Engineer: The target is Kbp, a bacterial potassium binding protein, and the binder is a 65-residue minibinder.

Target sequence: MALADKYGDVLGLAQQLGVKNGNWKEEGGKIHMWGTTDYQLQANQLWDKIKEHPGWENEVVADIKADKKDIFGTYTVASGDTLSKLAKRFYGDAMKYPAIFEANRDVLKDPDKIQVGQTLNIPNP

Starting binder: QLFSDDMTFEEAARIYKRILRAILDNDDLDEDEKDAAMLFIFKKFIKWYDRNGIKPEELYYFFLQ

This is the structural model for those sequences.
């Protein structure tokens, strides 16, 4: 079975994320993938999906770039979100949320006033 | 006074992180109580940060490393 079938979840995710100038090909027993995401968060999501596959190191050659290198990504606030929970989710460390607050001073005047539907910039680690 | 104006950013940020760690490790607090306590300390830290002219690069370097 072709490697494109094995990594179909990665290719599907790339499509969902709106990867630009992207494609893939199978060559030399490997699947080659390339493209540009809007944010580093999306590039990391693609890499995490690739790394879920045992043996990926020998099967995948990926060149995934991010356009906006000064921010990690954007996130739309949902019910129950707090800055500390978002920091835990995106950075693995709830104590990092001062960086999220600082990156969003234009819309956040008070750290307890995040609102459902608000779009936040998540700064690049 | 948790954060004095004669502190460097590194000194204030380390005190802030120590207090947050103590809150997160306190098994007597539920998640909502931890969030509220952390928010209370963060409001004090960010007021200190704002009045002391700290550049955002210091915050990003310290917290995102």
């Amino acid at each position: 079975m072709a490697l494109a079938d094995k990594y179909g979840d990665v290719l599907g995710l790339a499509q969902q994320l709106g990867v630009k100038n992207g494609n893939w090909k199978e060559e030399g027993g490997k699947i080659h993938m390339w493209g540009t995401t809007d944010y580093q968060l999306q590039a990391n999501q693609l890499w995490d999906k690739i790394k879920e596959h045992p043996g990926w190191e020998n099967e995948v050659v990926a060149d995934i770039k991010a356009d906006k290198k000064d921010i990690f990504g954007t996130y739309t606030v949902a019910s129950g979100d707090t800055l500390s929970k978002l920091a835990k989710r995106f950075y693995g460390d709830a104590m990092k949320y001062p960086a999220i607050f600082e990156a969003n001073r234009d819309v956040l005047k008070d750290p307890d006033k995040i609102q459902v539907g608000q779009t936040l910039n998540i700064p690049n680690p | 006074q948790l954060f004095s104006d004669d502190m460097t950013f590194e000194e204030a940020a380390r005190i802030y992180k120590r207090i947050l760690r103590a809150i997160l490790d306190n098994d007597d607090l539920d998640e909502d109580e931890k969030d509220a306590a952390m928010l209370f300390i963060f409001k004090k830290f960010i007021k200190w940060y704002d009045r002391n002219g700290i550049k955002p690069e210091e915050l990003y370097y310290f917290f995102l490393q």

What is the site like?

Analyst: It is a mostly helical patch running from the target's M95 through Y97, P98, A99, F101 and E102, bordered by R105, D110, P111, D112 and P123. The binder meets it with three helices. All structures and binding effects here are inferred by computation, not observed.

Engineer: The first mutant is F63→Y, in the binder's third helix, where the phenylalanine rests on the target's P98. What happens?

Analyst: Predicted binding is reduced. Y63 reaches the target's P98, A99 and E102, but the binder's Y16 and L59 lose P98, and its P56 loses E102. Accommodating the hydroxyl may disturb the neighboring packing.

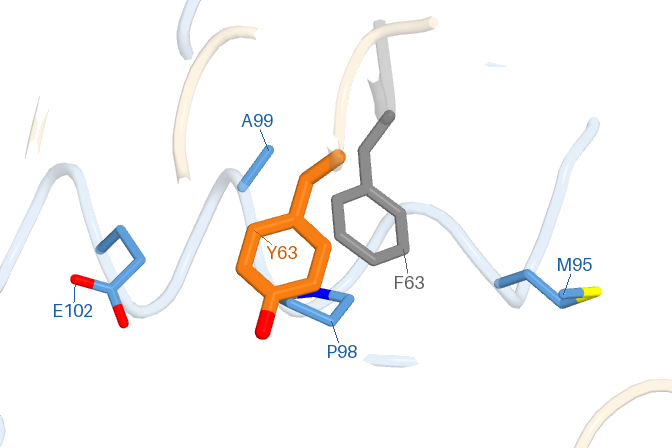
F63→Y beside the target's M95, P98, A99 and E102, with the old side chain gray, the new one orange and target residues blue. The close-ups each come from a single predicted structure, whose polar contacts are dashed; the text follows the consensus of the predictions, so the two can differ.

Engineer: What about Q65→M? The binder's last residue only grazes the target's K96.

Analyst: That is predicted to weaken binding. M65 finds no lasting partner, and so small a change in contacts does not explain the loss.

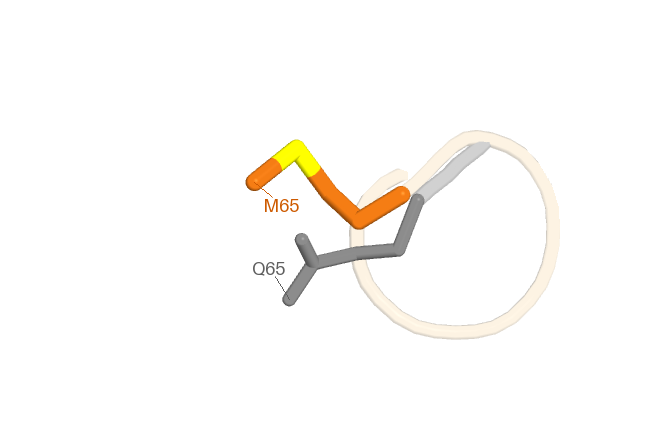
Q65→M, with no target residue near enough to be drawn.

Engineer: In the second helix, the binder's D50 forms a salt bridge with the target's R105. How does D50→H fare?

Analyst: The mutant is predicted to bind more weakly. H50 hydrogen-bonds to the target's E102 and R105, while the binder's L59 slips off P98 and A99. A mostly neutral histidine probably cannot replace the attraction between carboxylate and arginine.

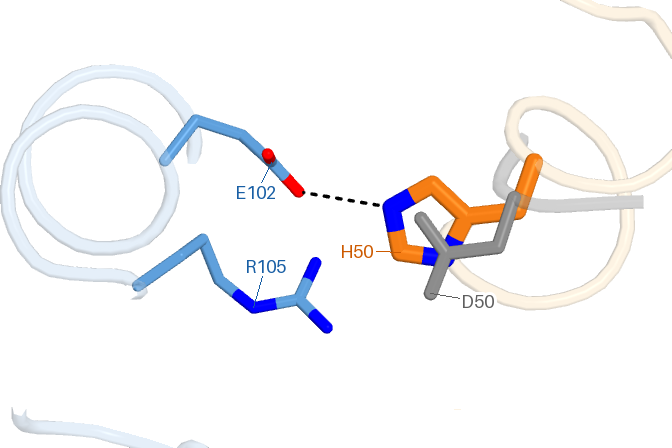
D50→H with the target's E102 and R105.

Engineer: And P56→R? That third-helix proline lies against the target's E102.

Analyst: Predicted binding is improved, and this becomes the working design. R56 hydrogen-bonds to the backbone of E102, which proline has no donor to do. The binder's M38, I46 and F63 pick up the target's M95, P111 and A99 respectively, although its Y16, K17 and D35 lose contacts. The long, positive side chain plausibly suits this acidic neighborhood.

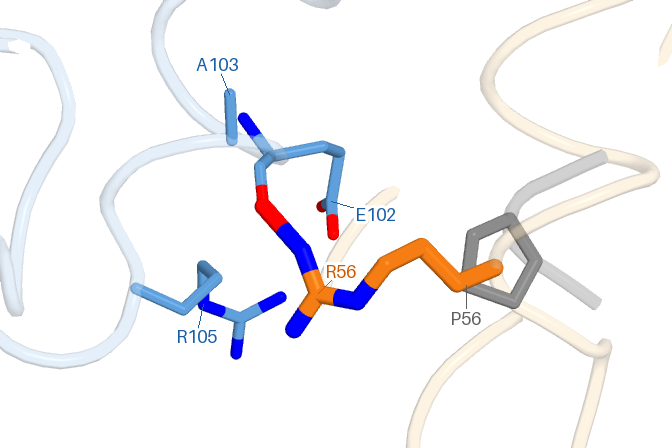
P56→R near the target's E102, A103 and R105.

Engineer: Next is L20→N + Y60→W. The binder's L20, in the first helix, brushes the target's M95. Its Y60, in the third, lies on E102 and A103 and hydrogen-bonds to the A103 backbone.

Analyst: The pair is predicted to destabilize the complex greatly. No reliable binding arrangement emerges, so there are no new contacts to read. Asparagine may be too polar beside methionine, or tryptophan too bulky, but their effects cannot be separated.

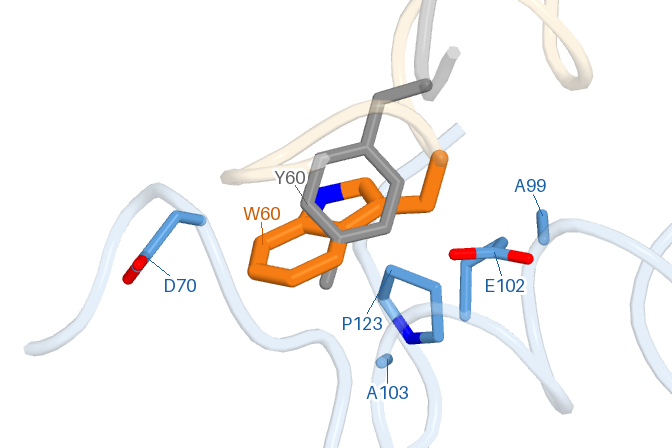
Y60→W among the target's D70, A99, E102, A103 and P123.

Engineer: What does L20→M + L24→M do? Both first-helix leucines make only glancing contact with the target's M95.

Analyst: This mutant is predicted to bind more tightly, so both mutations join R56 in the working design. Each methionine settles against M95, while the binder's M38 lets go of it. Longer, flexible nonpolar side chains probably close the gap better, though neither can be credited alone.

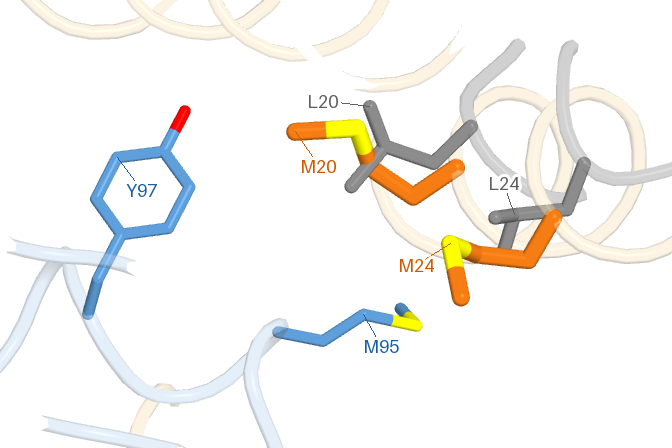
L20→M + L24→M beside the target's M95 and Y97.

Engineer: Then comes R56→H + Y60→H. In the working design, R56 now just skims the target's E102, and Y60 rests on E102 and A103.

Analyst: Predicted binding is reduced. H56 has no stable contact, and H60 sits on the target's A99, E102 and P123. The binder's I46 trades F101 and P111 for R105, and its Y49 loses a hydrogen bond to E102. Those losses may matter, but either histidine could be responsible.

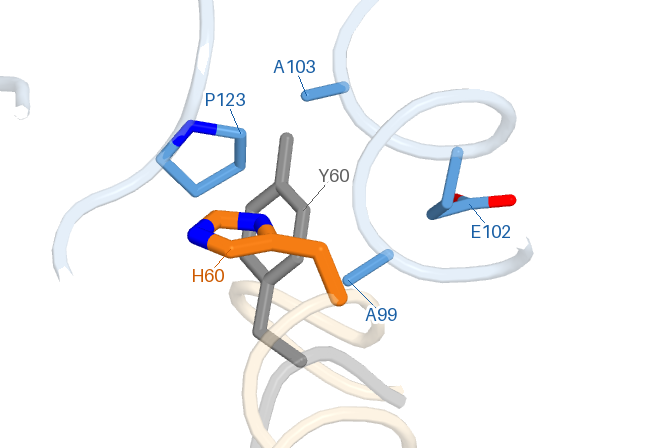
Y60→H with the target's A99, E102, A103 and P123.

Engineer: How about R56→I alone, replacing that same light touch on the target's E102?

Analyst: It is predicted to weaken binding. I56 does not hold on to the target, and the binder's I46 and Y49 change just as in the histidine pair. Both mutants remove the arginine, which suggests its reach or charge helps seat the binder despite little direct contact.

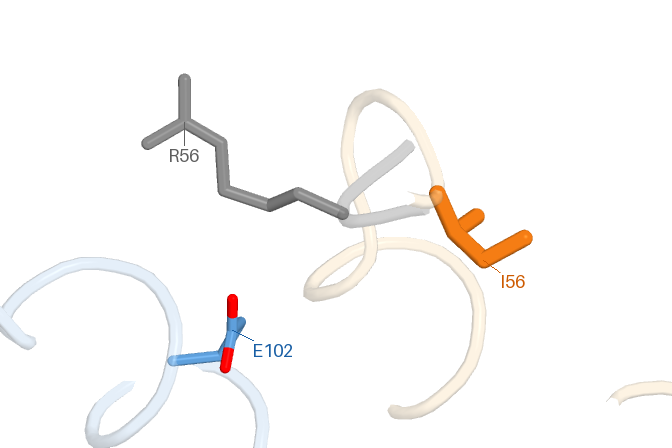
R56→I near the target's E102.

Engineer: And F63→Y + Q65→R? The binder's F63 now covers the target's P98 and A99, while Q65 still grazes K96.

Analyst: Together they are predicted to destabilize the complex. Y63 keeps the same partners and R65 scarcely meets K96, so the contacts offer no explanation. The result agrees with the earlier F63→Y mutant, but the arginine could also contribute.

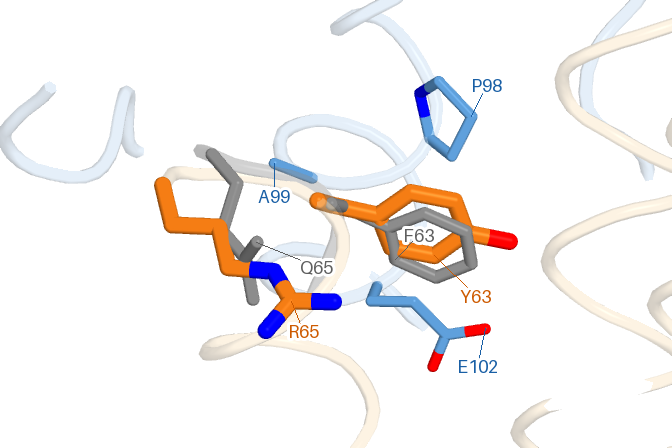
F63→Y + Q65→R with the target's P98, A99 and E102.

Engineer: The binder's K43, in the second helix, forms salt bridges with the target's D110 and D112 and leans on P111. What follows from K43→F?

Analyst: Predicted binding is sharply reduced, and the binder has no dependable placement. Phenylalanine cannot pair with the aspartates, so this acidic loop probably needs a positive partner.

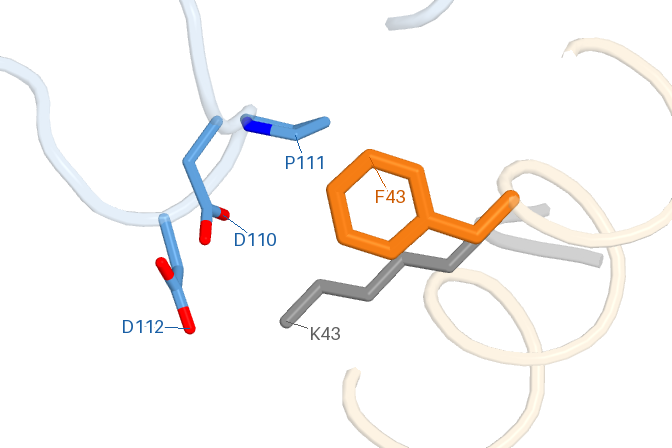
K43→F facing the target's D110, P111 and D112.

Engineer: Its neighbor F42 nestles among the target's Y97, P98, F101 and P111. What about F42→Y?

Analyst: The mutant is predicted to bind more weakly. The binder shifts, and Y42 gives up Y97 while hydrogen-bonding to E102. The binder's R21 and R56 gain salt bridges to the target's D93 and E102, but its K43 loses P111 and D112, and its I46 loses F101. Satisfying the hydroxyl may pull the binder out of a better fit.

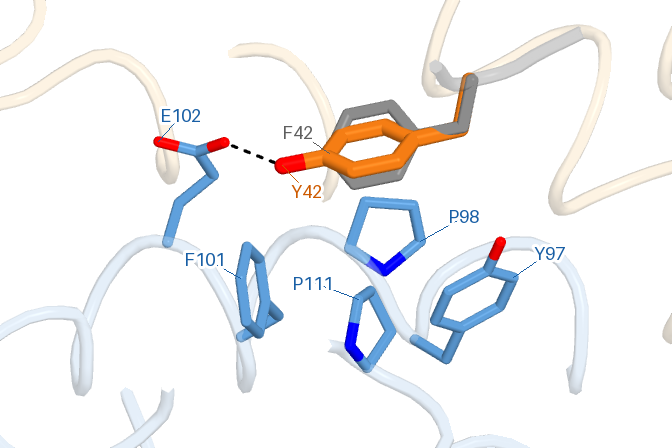
F42→Y with the target's Y97, P98, F101, E102 and P111, the old binder overlaid on the new pose.

Engineer: Earlier in that helix, the binder's D35 is by now only faintly in touch with the target's S84. How does D35→H do?

Analyst: It is predicted to weaken binding severely. H35 makes no persistent target contact, and the contacts cannot account for so large a drop. Lost negative charge or an effect on the binder's own helix is possible, but speculative.

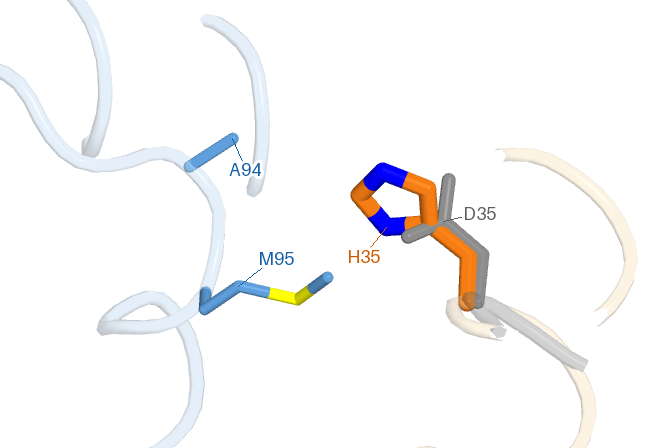
D35→H with the target's A94 and M95, the old binder overlaid on the new pose.

Engineer: Next is L59→F, in the third helix, where the leucine currently just brushes the target's E102.

Analyst: Predicted binding is greatly reduced. F59 lies against the target's P98 and E102, and the binder's R56 gains a salt bridge to E102. However, its I46 loses P111, F63 loses A99, and L64 loses a backbone hydrogen bond to K96. The larger ring may act as a wedge, gaining contact at its neighbors' expense.

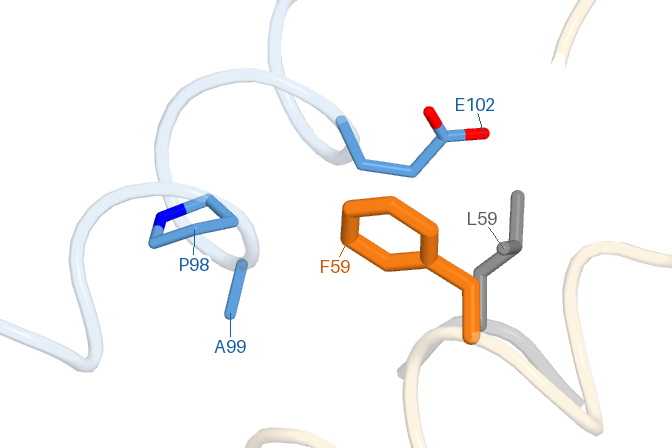
L59→F beside the target's P98, A99 and E102.

Engineer: What about L39→V? This second-helix leucine sits on the target's P111 and D112.

Analyst: Predicted binding is essentially unchanged, and the working design keeps leucine. V39 retains D112, loses P111 and makes a backbone hydrogen bond to the target's Y97. The loss and gain may roughly cancel.

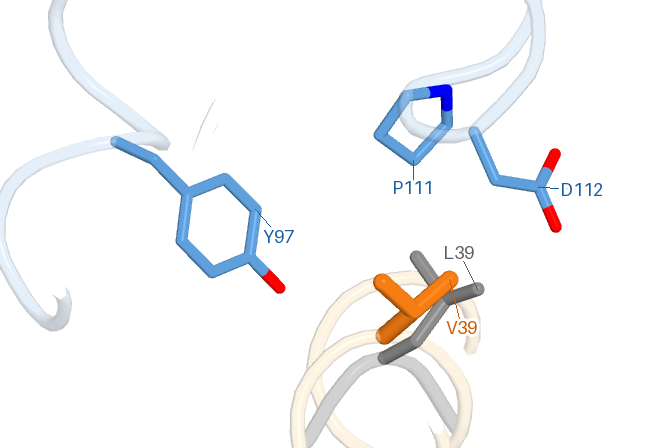
L39→V with the target's Y97, P111 and D112.

Engineer: And F42→Y + L64→W? The binder's F42 touches the target's Y97, P98, F101 and P111. Its L64, in the third helix, rests on Y91 and A99, with a backbone hydrogen bond to K96.

Analyst: The combination is predicted to destabilize the complex. Y42 keeps its partners this time. W64 spreads over the target's Y91, K96, A99, P123 and P125 without that hydrogen bond, and the binder's Y60 comes off E102 and A103. Tryptophan may crowd the helix, but F42→Y is unfavorable alone, so the role of W64 is uncertain.

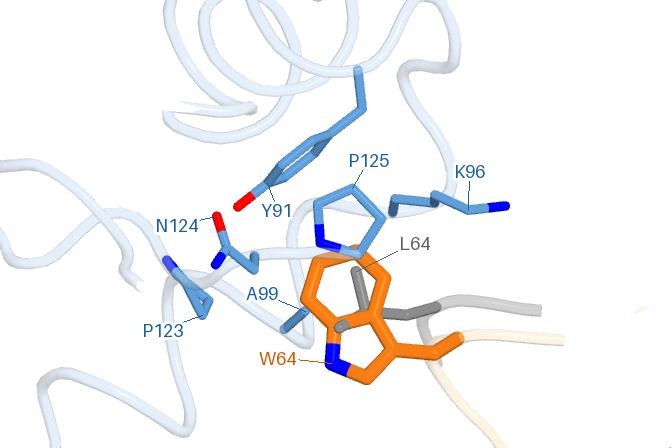
L64→W among the target's Y91, K96, A99, P123, N124 and P125.

Engineer: How does Y60→I fare, given that the tyrosine rests on the target's E102 and A103?

Analyst: It is predicted to strengthen binding and enters the working design. I60 keeps both partners and adds the target's P123, while the binder's R56 settles on E102 and its L64 reaches P125. A compact nonpolar side chain probably lets this helix sit more snugly.

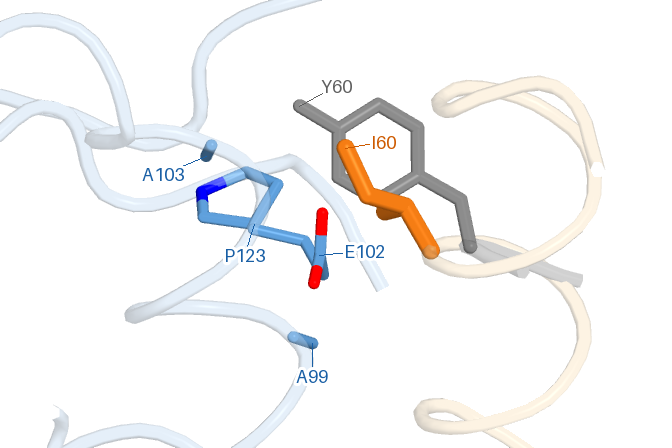
Y60→I with the target's A99, E102, A103 and P123.

Engineer: Which design is best overall?

Analyst: The one carrying L20→M + L24→M + P56→R + Y60→I. It is predicted to bind far more tightly than the start, with a confidently modelled interface.

Final binder: QLFSDDMTFEEAARIYKRIMRAIMDNDDLDEDEKDAAMLFIFKKFIKWYDRNGIKREELIYFFLQ

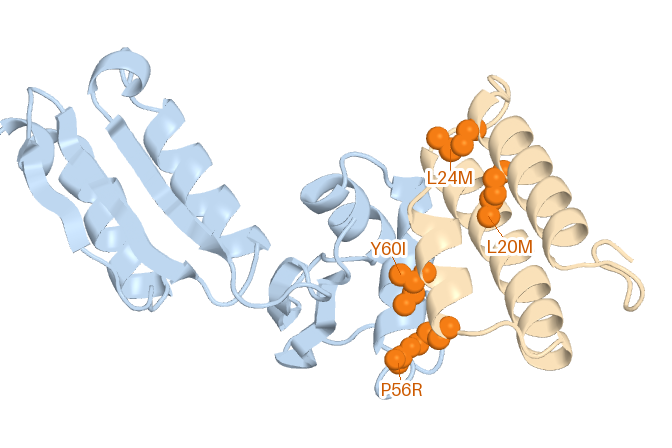
The whole final complex, with the target pale blue, the binder pale orange and side chains that differ from the start as orange spheres.

Engineer: So what does this target want from a binder?

Analyst: The predictions favor a nonpolar center flanked by matched charges. In the center, that means phenylalanine at binder position 42 against the target's Y97, P98, F101 and P111, supported by I46, and phenylalanine at 63 over P98 and A99. At the edges, they favor the binder's K43 facing D110 and D112, its D50 facing R105, and its R56 and Y49 near E102.

Methionines at binder positions 20 and 24, as a pair, suit the target's M95. Aliphatic side chains suit 59, 60 and 64, with isoleucine preferred at 60, and position 39 accepts leucine or valine.

The predictions argue against adding a hydroxyl at 42 or 63, putting an aromatic ring at 59, or removing the charges at 43, 50 and 56. They also favor keeping the binder's D35 and Q65, though contacts do not show why. Extra contact at one position is a poor guide when it dislodges the neighbors.